The target was a YopX domain-containing protein from Eubacteriales. Its binding site was made mostly of loops and a short helix, with exposed hydrophobic side chains bordered by acidic ones.

Target sequence: MREILFKAKRIDNGEWVNGQDVYFENPKTESGEPVKHFIGNGTTIFTDEIDLSTLCQYTGLKDGNGKRIWENDIVLLREEIQNYEWKATVKFGNPNCESNWGWQLVPIEECDMNKDILLCIDMGIANCEVIGNIFDDPELLGQLINE

The starting design was a 94-residue minibinder: SSADRIKRLYRALARALKRNAPENEVELRLKERSPTEVEAEIRIRDVRDEDLAAHLTDSSYRFVGYMRNQFGLEVDANIYKDGDDLVVEVVARA

In silico complex, binder last:
């Protein structure tokens, strides 16, 4: 059974926090204050307020070093048969995409490699290493300004 | 050669199946039919867990797709249970 897990950055300190559940708080006032979001582990008693824009779901997959692979992670893939190295972000595809619905490897630069995340990572036709994520490591997305 | 490339792919498939079934013995037998056509039998011993068998079967067909799409190979596959063993039979030609 795949583990259901989320992470997001805490509002108060910007640090990542994990949890099994995401909650929202409905404001009681008519002021139109932004809805607050929290992450917790099955109760509302021990929760942390989070920045929803950083919410990432666990894919259920681990990289070659046993590190969990999350939505929006940046991974380095080394495909041995064709001796090719490439980087991708990890995204969940939706029903409106023309390709596979599910977890996807989205190449940072165009490449002609098989992008099936289960084949690449779960079956290990490529060596996979998590090297960052889009929030903490935006420079890994190929900073066009400095190239 | 074409045959050498196909054999390398079969070894990669066997390694992938072993990685996904670390408690099971995985045996690979190869038969080169011609310089452009190679047959493989991969036998995974004692696959009694139906969820594992389904996973390995799905993984094997994904790999067949990889062979077809990435390497342009013509591939026929037959995956079945032989007693408690899962058998992956593949014929690939360039």
């Amino acid at each position: 059974m795949r583990e259901i897990l989320f992470k997001a950055k805490r509002i108060d300190n910007g640090e990542w926090v994990n949890g099994q559940d995401v909650y929202f708080e409905n404001p009681k006032t008519e002021s139109g204050e932004p809805v607050k979001h929290f992450i917790g582990n099955g109760t509302t008693i021990f929760t942390d307020e989070i920045d929803l824009s950083t919410l990432c779901q666990y894919t259920g997959l681990k990289d070659g070093n046993g590190k969990r692979i999350w939505e929006n992670d940046i991974v380095l893939l080394r495909e041995e048969i064709q001796n090719y190295e490439w980087k991708a972000t990890v995204k969940f595809g939706n029903p409106n995409c023309e390709s596979n619905w599910g977890w996807q490897l989205v190449p940072i630069e165009e490449c002609d490699m098989n992008k099936d995340i289960l084949l690449c990572i779960d079956m290990g036709i490529a060596n996979c290493e998590v090297i960052g994520n889009i929030f903490d490591d935006p420079e890994l997305l190929g900073q066009l300004i400095n190239e | 050669s074409s045959a050498d490339r196909i054999k390398r792919l079969y070894r990669a498939l066997a390694r992938a199946l072993k990685r996904n079934a670390p408690e099971n013995e995985v045996e690979l037998r190869l038969k080169e039919r011609s310089p452009t056509e190679v047959e493989a039998e991969i036998r995974i011993r004692d696959v009694r867990d139906e969820d594992l068998a389904a996973h390995l079967t799905d993984s094997s067909y994904r790999f067949v797709g990889y062979m077809r799409n990435q390497f342009g190979l013509e591939v026929d596959a037959n995956i079945y249970k032989d007693g408690d063993d899962l058998v992956v039979e593949v014929v690939a030609r360039a």

All structures and outcomes here were computed, and none was confirmed by experiment.

Two binder helices lay against the site. From helix 1, Leu9 rested on target Ile81, while Ala16 and Arg19 met target Met123. From helix 2, Phe63 covered target Leu119, Met123 and Ile125, and Phe71 lay against target Ile81 and Gln82. Around them, binder Arg62 paired with target Asp116, binder Tyr66 hydrogen-bonded to target Glu79, and binder Gln70 to the backbone of target Asp112 and Asn114.

The first variant combined the binder substitutions R8I, Q70L and F71Y, and all told it was predicted to bind more weakly than the start. It could not be placed reliably on the target, so its contacts were unknown. Leucine cannot make the side-chain hydrogen bonds of binder Gln70, but the other substitutions, both beside target Ile81, may also have mattered.

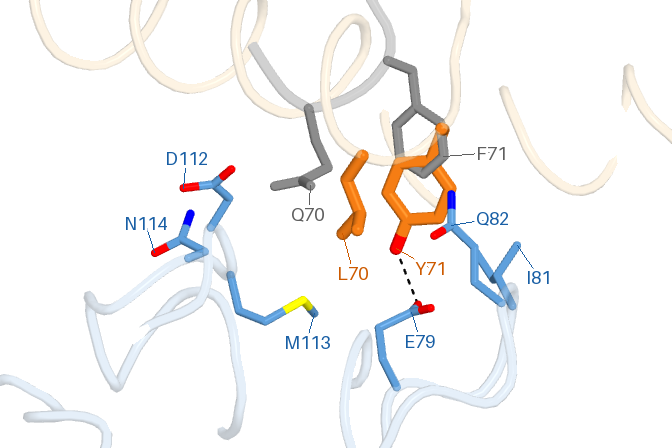
Q70L and F71Y near target Ile81, Gln82, Asp112 and Asn114, with old side chains in gray, new ones in orange and target residues in blue. Here and below, any dashes link polar atoms that lie close in one sampled model; some don't hold up in repeat predictions, and the text doesn't count them.

For R62E, Y66I and Q70V, the predicted change in binding was a decrease. No dependable complex emerged. Together these helix 2 substitutions removed the groups that had bonded to target Asp116, Glu79 and the loop around Asn114, and the new glutamate may have repelled that aspartate.

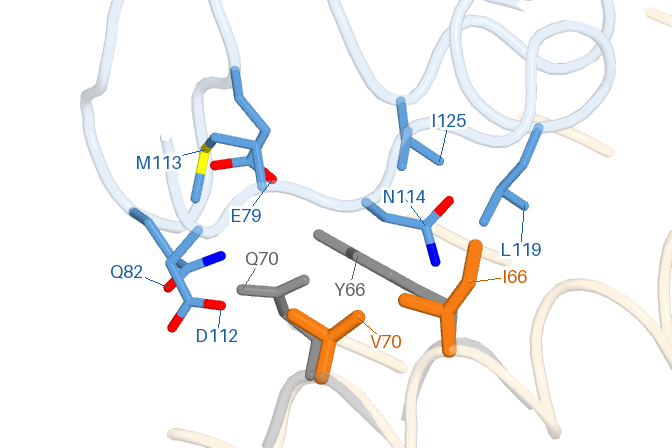
Y66I and Q70V, laid onto the earlier pose, near target Glu79, Gln82, Asn114 and Ile125.

In modelled binding, the A12L variant was improved, and it became the running best. Binder Ala12 in helix 1 had only grazed target Ile81, whereas leucine reached both Ile81 and Ile125, probably filling a hydrophobic gap between the two target loops. Binder Arg15 also gained a salt bridge to target Glu80, although binder Tyr66 slipped off target Leu119.

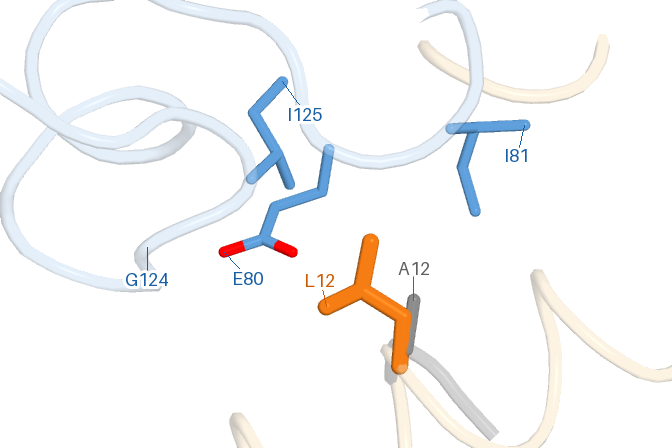
A12L among target Glu80, Ile81, Gly124 and Ile125.

The model suggested that I6Q, S59N and Q70N together left affinity higher than before, and all were carried forward. Binder position 6 made no lasting contact, and position 59 stayed against target Met123. The shorter Asn70 gave up target Gln82 and the Asp112 to Asn114 loop for a hydrogen bond to target Tyr84, while binder Arg15 picked up the backbone of target Gly124. The gain could not be assigned to any one substitution.

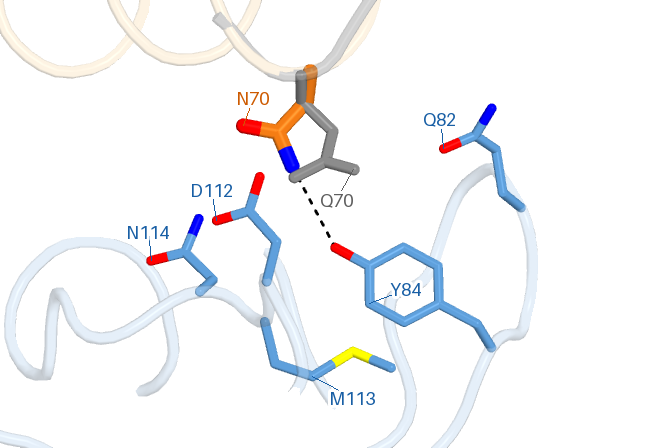
Q70N with target Gln82, Tyr84, Asp112 and Asn114.

The binder bearing A16G, N59S and N70Q was predicted to engage the target more tightly than the running best, and replaced it. Ser59 and Gln70 were reversions, and the glutamine recovered its former hydrogen bonds. In helix 1, Gly16 largely let go of target Met123, but binder Leu17 now met that methionine and binder Asn20 bonded to the backbone of target Asp122. Losing a methyl group may have let the helix settle closer, although A16G was never tested alone.

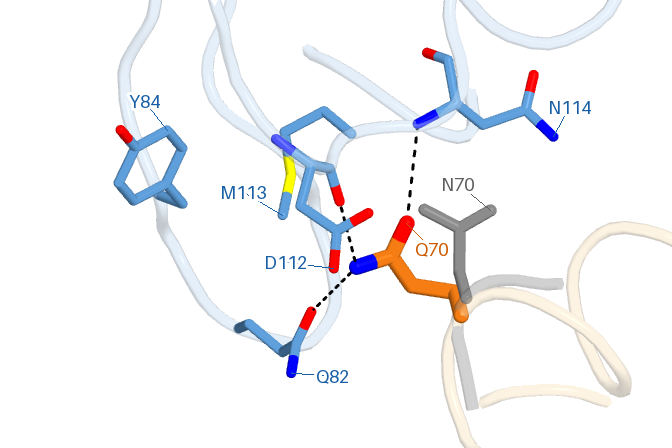
N70Q with target Gln82, Tyr84, Asp112 and Asn114.

Taken as a whole, the L13R, L17M and Q70V variant was expected to bind far more weakly. Its position on the target was uncertain. Binder Leu13 and Leu17 had both been near target Met123, an unpromising neighbour for a charge, and valine could not reproduce the hydrogen bonds of binder Gln70.

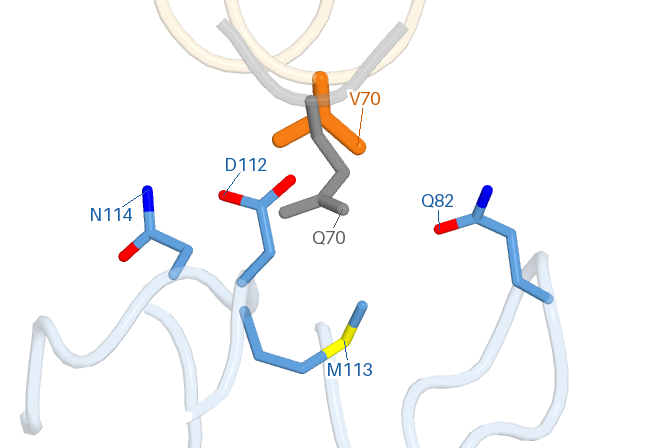
Q70V, laid onto the earlier pose, beside target Gln82, Asp112, Met113 and Asn114.

With E23G, N24S and V64I, the computed change in binding was essentially nil, and the running best stood. The first two lay in a binder loop and the third in helix 2. None held a steady contact with the target before or after, which fits the lack of effect.

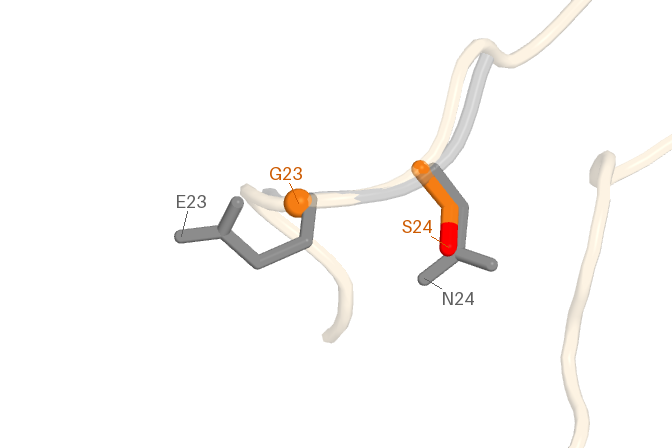
E23G and N24S, with no target residue close enough to draw.

As for the L9M, L12Y and R62D variant, predicted binding was severely impaired, and no trustworthy arrangement was found. Tyrosine may have been too bulky for the space binder Leu12 occupied between target Ile81 and Ile125. Aspartate at binder position 62 would also have faced the like charge of target Asp116, and the share owed to L9M was unclear.

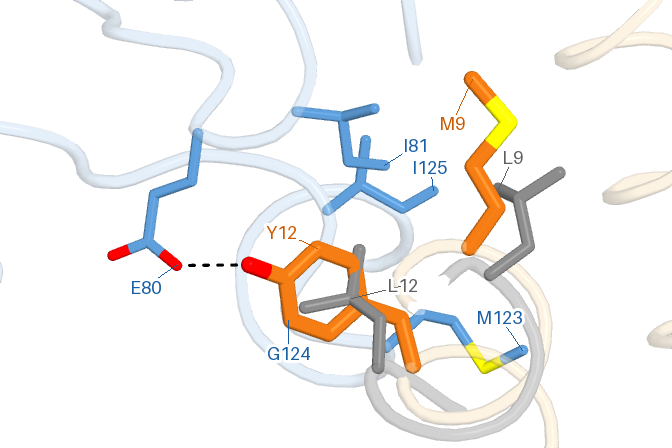
L12Y and L9M near target Glu80, Ile81, Met123 and Ile125.

According to the model, R11E, N20K and Q70F left affinity lower than before. Binder position 11 stayed clear of the target, while Lys20 traded a backbone hydrogen bond for a salt bridge to target Asp122 and contact with Met123. Binder Phe70 lay against target Met113 and Asn114 and made a backbone hydrogen bond with Gln82, but the glutamine's bonds to the target main chain were gone.

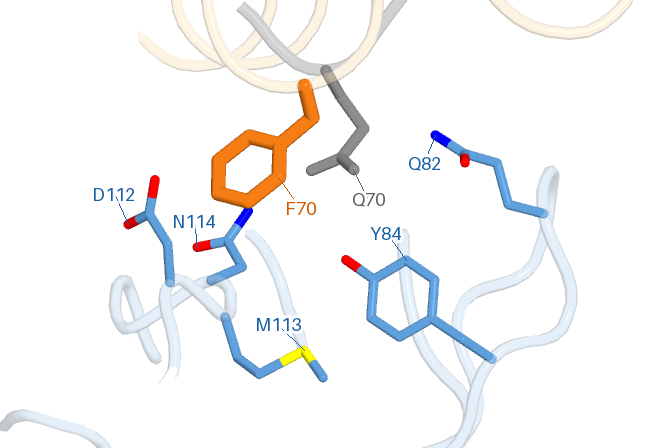
Q70F with target Gln82, Tyr84, Met113 and Asn114.

Carrying Q70F alone, the binder was predicted to hold the target less tightly than the running best did, so this substitution was enough to cause a loss. The ring touched target Asp112, Met113 and Asn114 without hydrogen-bonding to them, and binder Tyr66 lost contact with target Asn114. This loop's exposed backbone apparently suited an amide better than a hydrophobic ring.

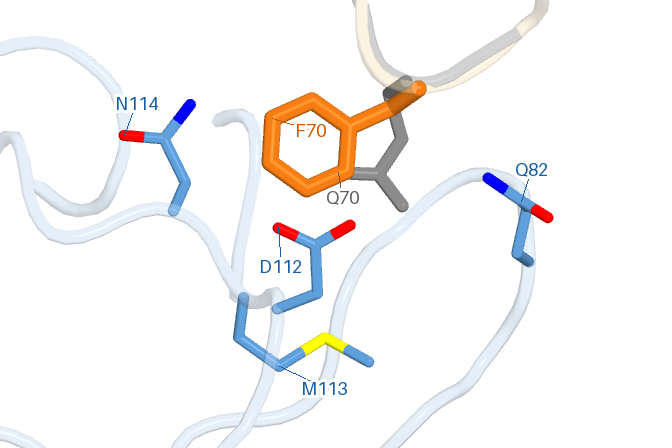
Q70F beside target Gln82, Asp112, Met113 and Asn114.

Overall, the L12K, S59D and R62E variant was computed to bind much more weakly. With no reliable placement to inspect, the old contacts were the only guide. Lysine and aspartate would have brought charges against target Ile81, Ile125 and Met123, and glutamate would have turned the attraction to target Asp116 into repulsion.

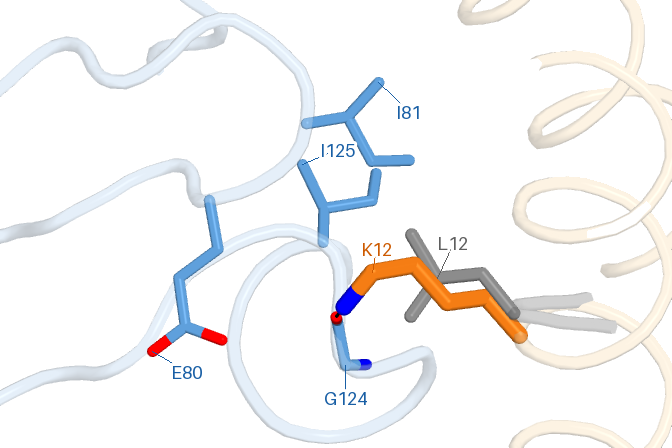
L12K among target Glu80, Ile81, Gly124 and Ile125.

The predicted effect of R5N, L13P and R19N on binding was a large decrease, and the complex was poorly defined. Binder Arg5 had leaned on target Ile81, and binder Arg19 had bonded to the backbone of target Ile121. Asparagine was probably too short for either role, and a proline in the middle of helix 1 could have distorted the whole face.

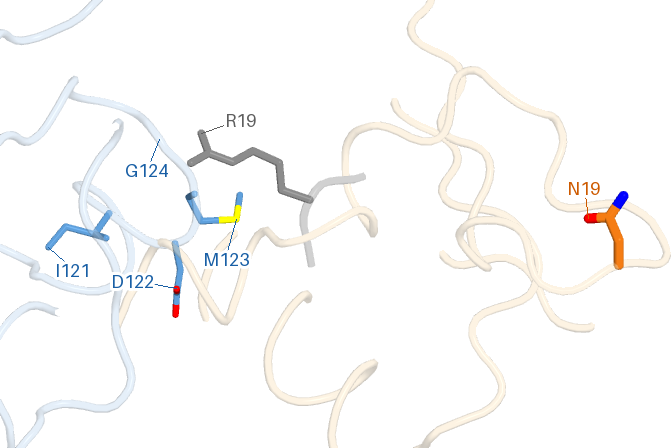
R19N, laid onto the earlier pose, near target Ile121, Asp122, Met123 and Gly124.

In terms of modelled binding, the L13F, R15H and L17Q variant was greatly impaired. Binder Phe13 and Gln17 both contacted target Met123, but His15 kept neither the arginine's salt bridge to target Glu80 nor its bond to the Gly124 backbone. Losing that link between two target loops is a plausible cause, since histidine is shorter and mostly neutral, although the accompanying substitutions could have contributed.

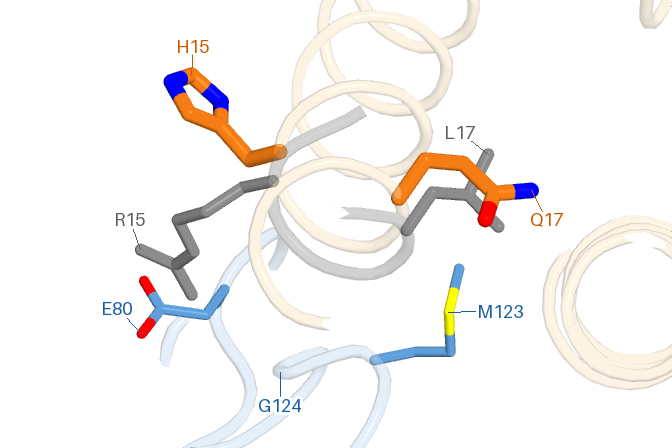
R15H and L17Q with target Glu80, Met123 and Gly124.

The model indicated that N20R left affinity about where it was, and it was not kept. Binder Arg20 rested against target Asp122 without the asparagine's hydrogen bond to its backbone. The neighbouring binder Arg19 took up such a bond instead, which may have evened things out.

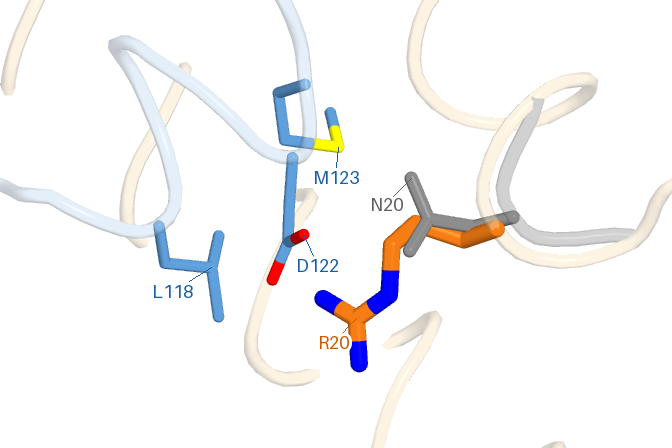
N20R near target Leu118, Asp122 and Met123.

The binder with R62W was expected to engage the target far less tightly than the running best. Tryptophan preserved the contact with target Leu119 but lost the salt bridge to Asp116, and binder Phe63, Tyr66 and Gln70 each lost part of their hold. This single substitution suggested that the charge pair helped seat helix 2, though the bulk of the ring may also have disturbed its neighbours.

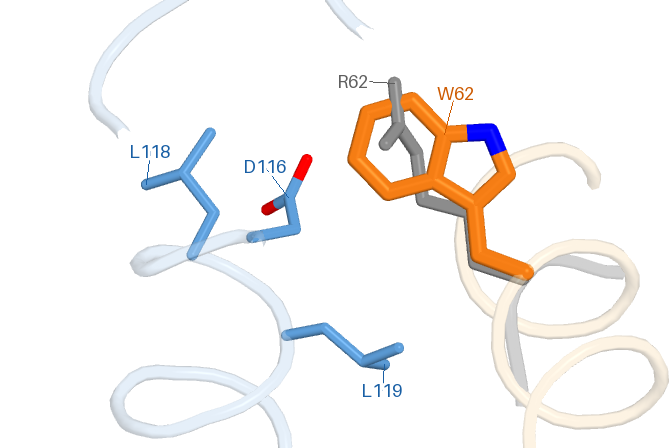
R62W beside target Asp116, Leu118 and Leu119.

All told, the L12T, L17N and R62N variant bound far more weakly in the prediction. Each new side chain was small and polar and only brushed the target: binder Thr12 at target Ile81, Asn17 at target Met123, and Asn62 at target Asp116 and Leu119. Binder Arg8 also came away from target Ile81, and binder Arg15 lost its salt bridge, pointing to a general loosening.

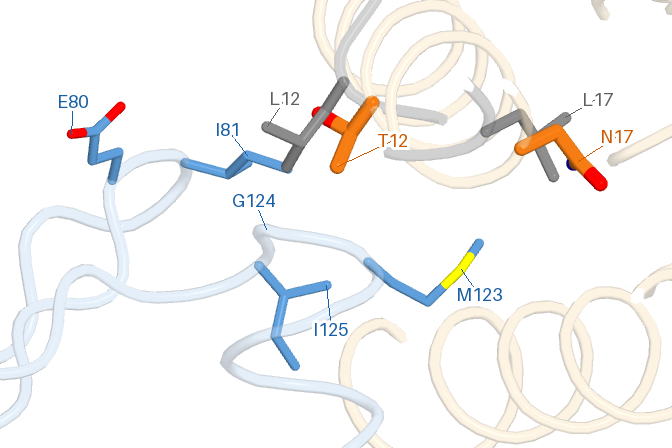
L12T and L17N with target Glu80, Ile81, Met123 and Ile125.

For L9G, L17F and R19E, the computed change in binding was a steep decrease, and the binder's position could not be established. Glycine removed the side chain that had covered target Ile81 and may have weakened helix 1. Glutamate could not donate the arginine's hydrogen bond to target Ile121, and phenylalanine might have crowded target Met123.

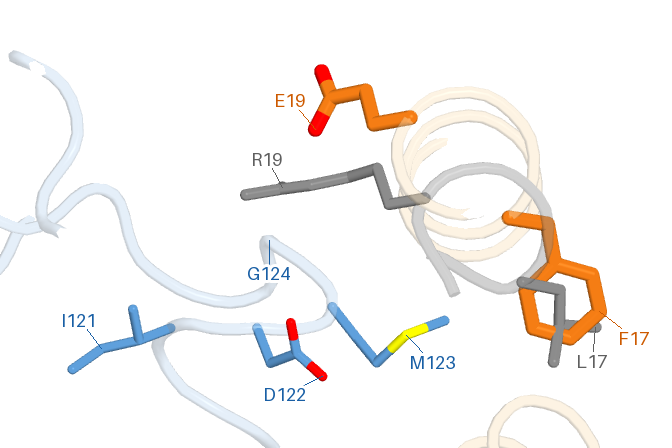
R19E and L17F near target Ile121, Asp122, Met123 and Gly124.

With L12D, G16F and Y66M, predicted binding was badly impaired, again without a credible arrangement of the two chains. Aspartate would have put a charge between the target's isoleucines and next to its Glu80, while phenylalanine added bulk close to target Met123. Methionine also lacked the hydroxyl that binder Tyr66 had offered to target Glu79.

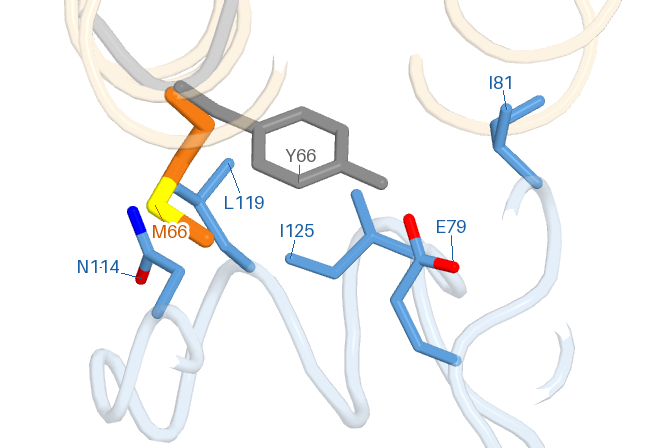
Y66M, laid onto the earlier pose, near target Glu79, Asn114, Leu119 and Ile125.

The best of the series was the variant produced by A16G, N59S and N70Q. It differed from the start only by I6Q, A12L and A16G, ranked far above it, and had a confidently predicted interface.

Final sequence: SSADRQKRLYRLLARGLKRNAPENEVELRLKERSPTEVEAEIRIRDVRDEDLAAHLTDSSYRFVGYMRNQFGLEVDANIYKDGDDLVVEVVARA

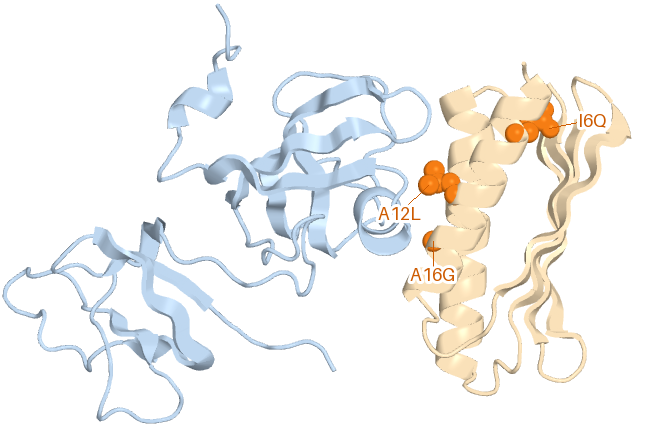
The whole final complex, with the target in pale blue, the binder in pale orange and the side chains that differ from the start as orange spheres.

The predictions favored a binder that covered the target's Ile81, Leu119, Met123 and Ile125 with well-fitted hydrophobic side chains. Leucine at binder position 12 had the most direct support, with Leu9, Leu17, Phe63 and Phe71 completing that surface. The best design kept small residues, Gly16 and Ser59, beside target Met123, though neither was tested in isolation.

Around that core, the predictions favored long basic side chains and hydrogen-bonding groups: binder Arg62 for target Asp116, binder Arg15 for target Glu80 and Gly124, and binder Tyr66 for target Glu79. Binder position 70 suited an amide, with glutamine in the best design and asparagine in another improved variant. Binder Arg8, Arg19 and Asn20 bonded to exposed target backbone, and position 20 also tolerated arginine.

The clearest things to avoid were tryptophan at binder position 62 and phenylalanine at 70. On the less direct evidence of combined substitutions, the predictions also disfavored acids at 62, aliphatic residues at 70, charged or polar residues at 12 and 17, shorter replacements for the contacting arginines, and proline within helix 1.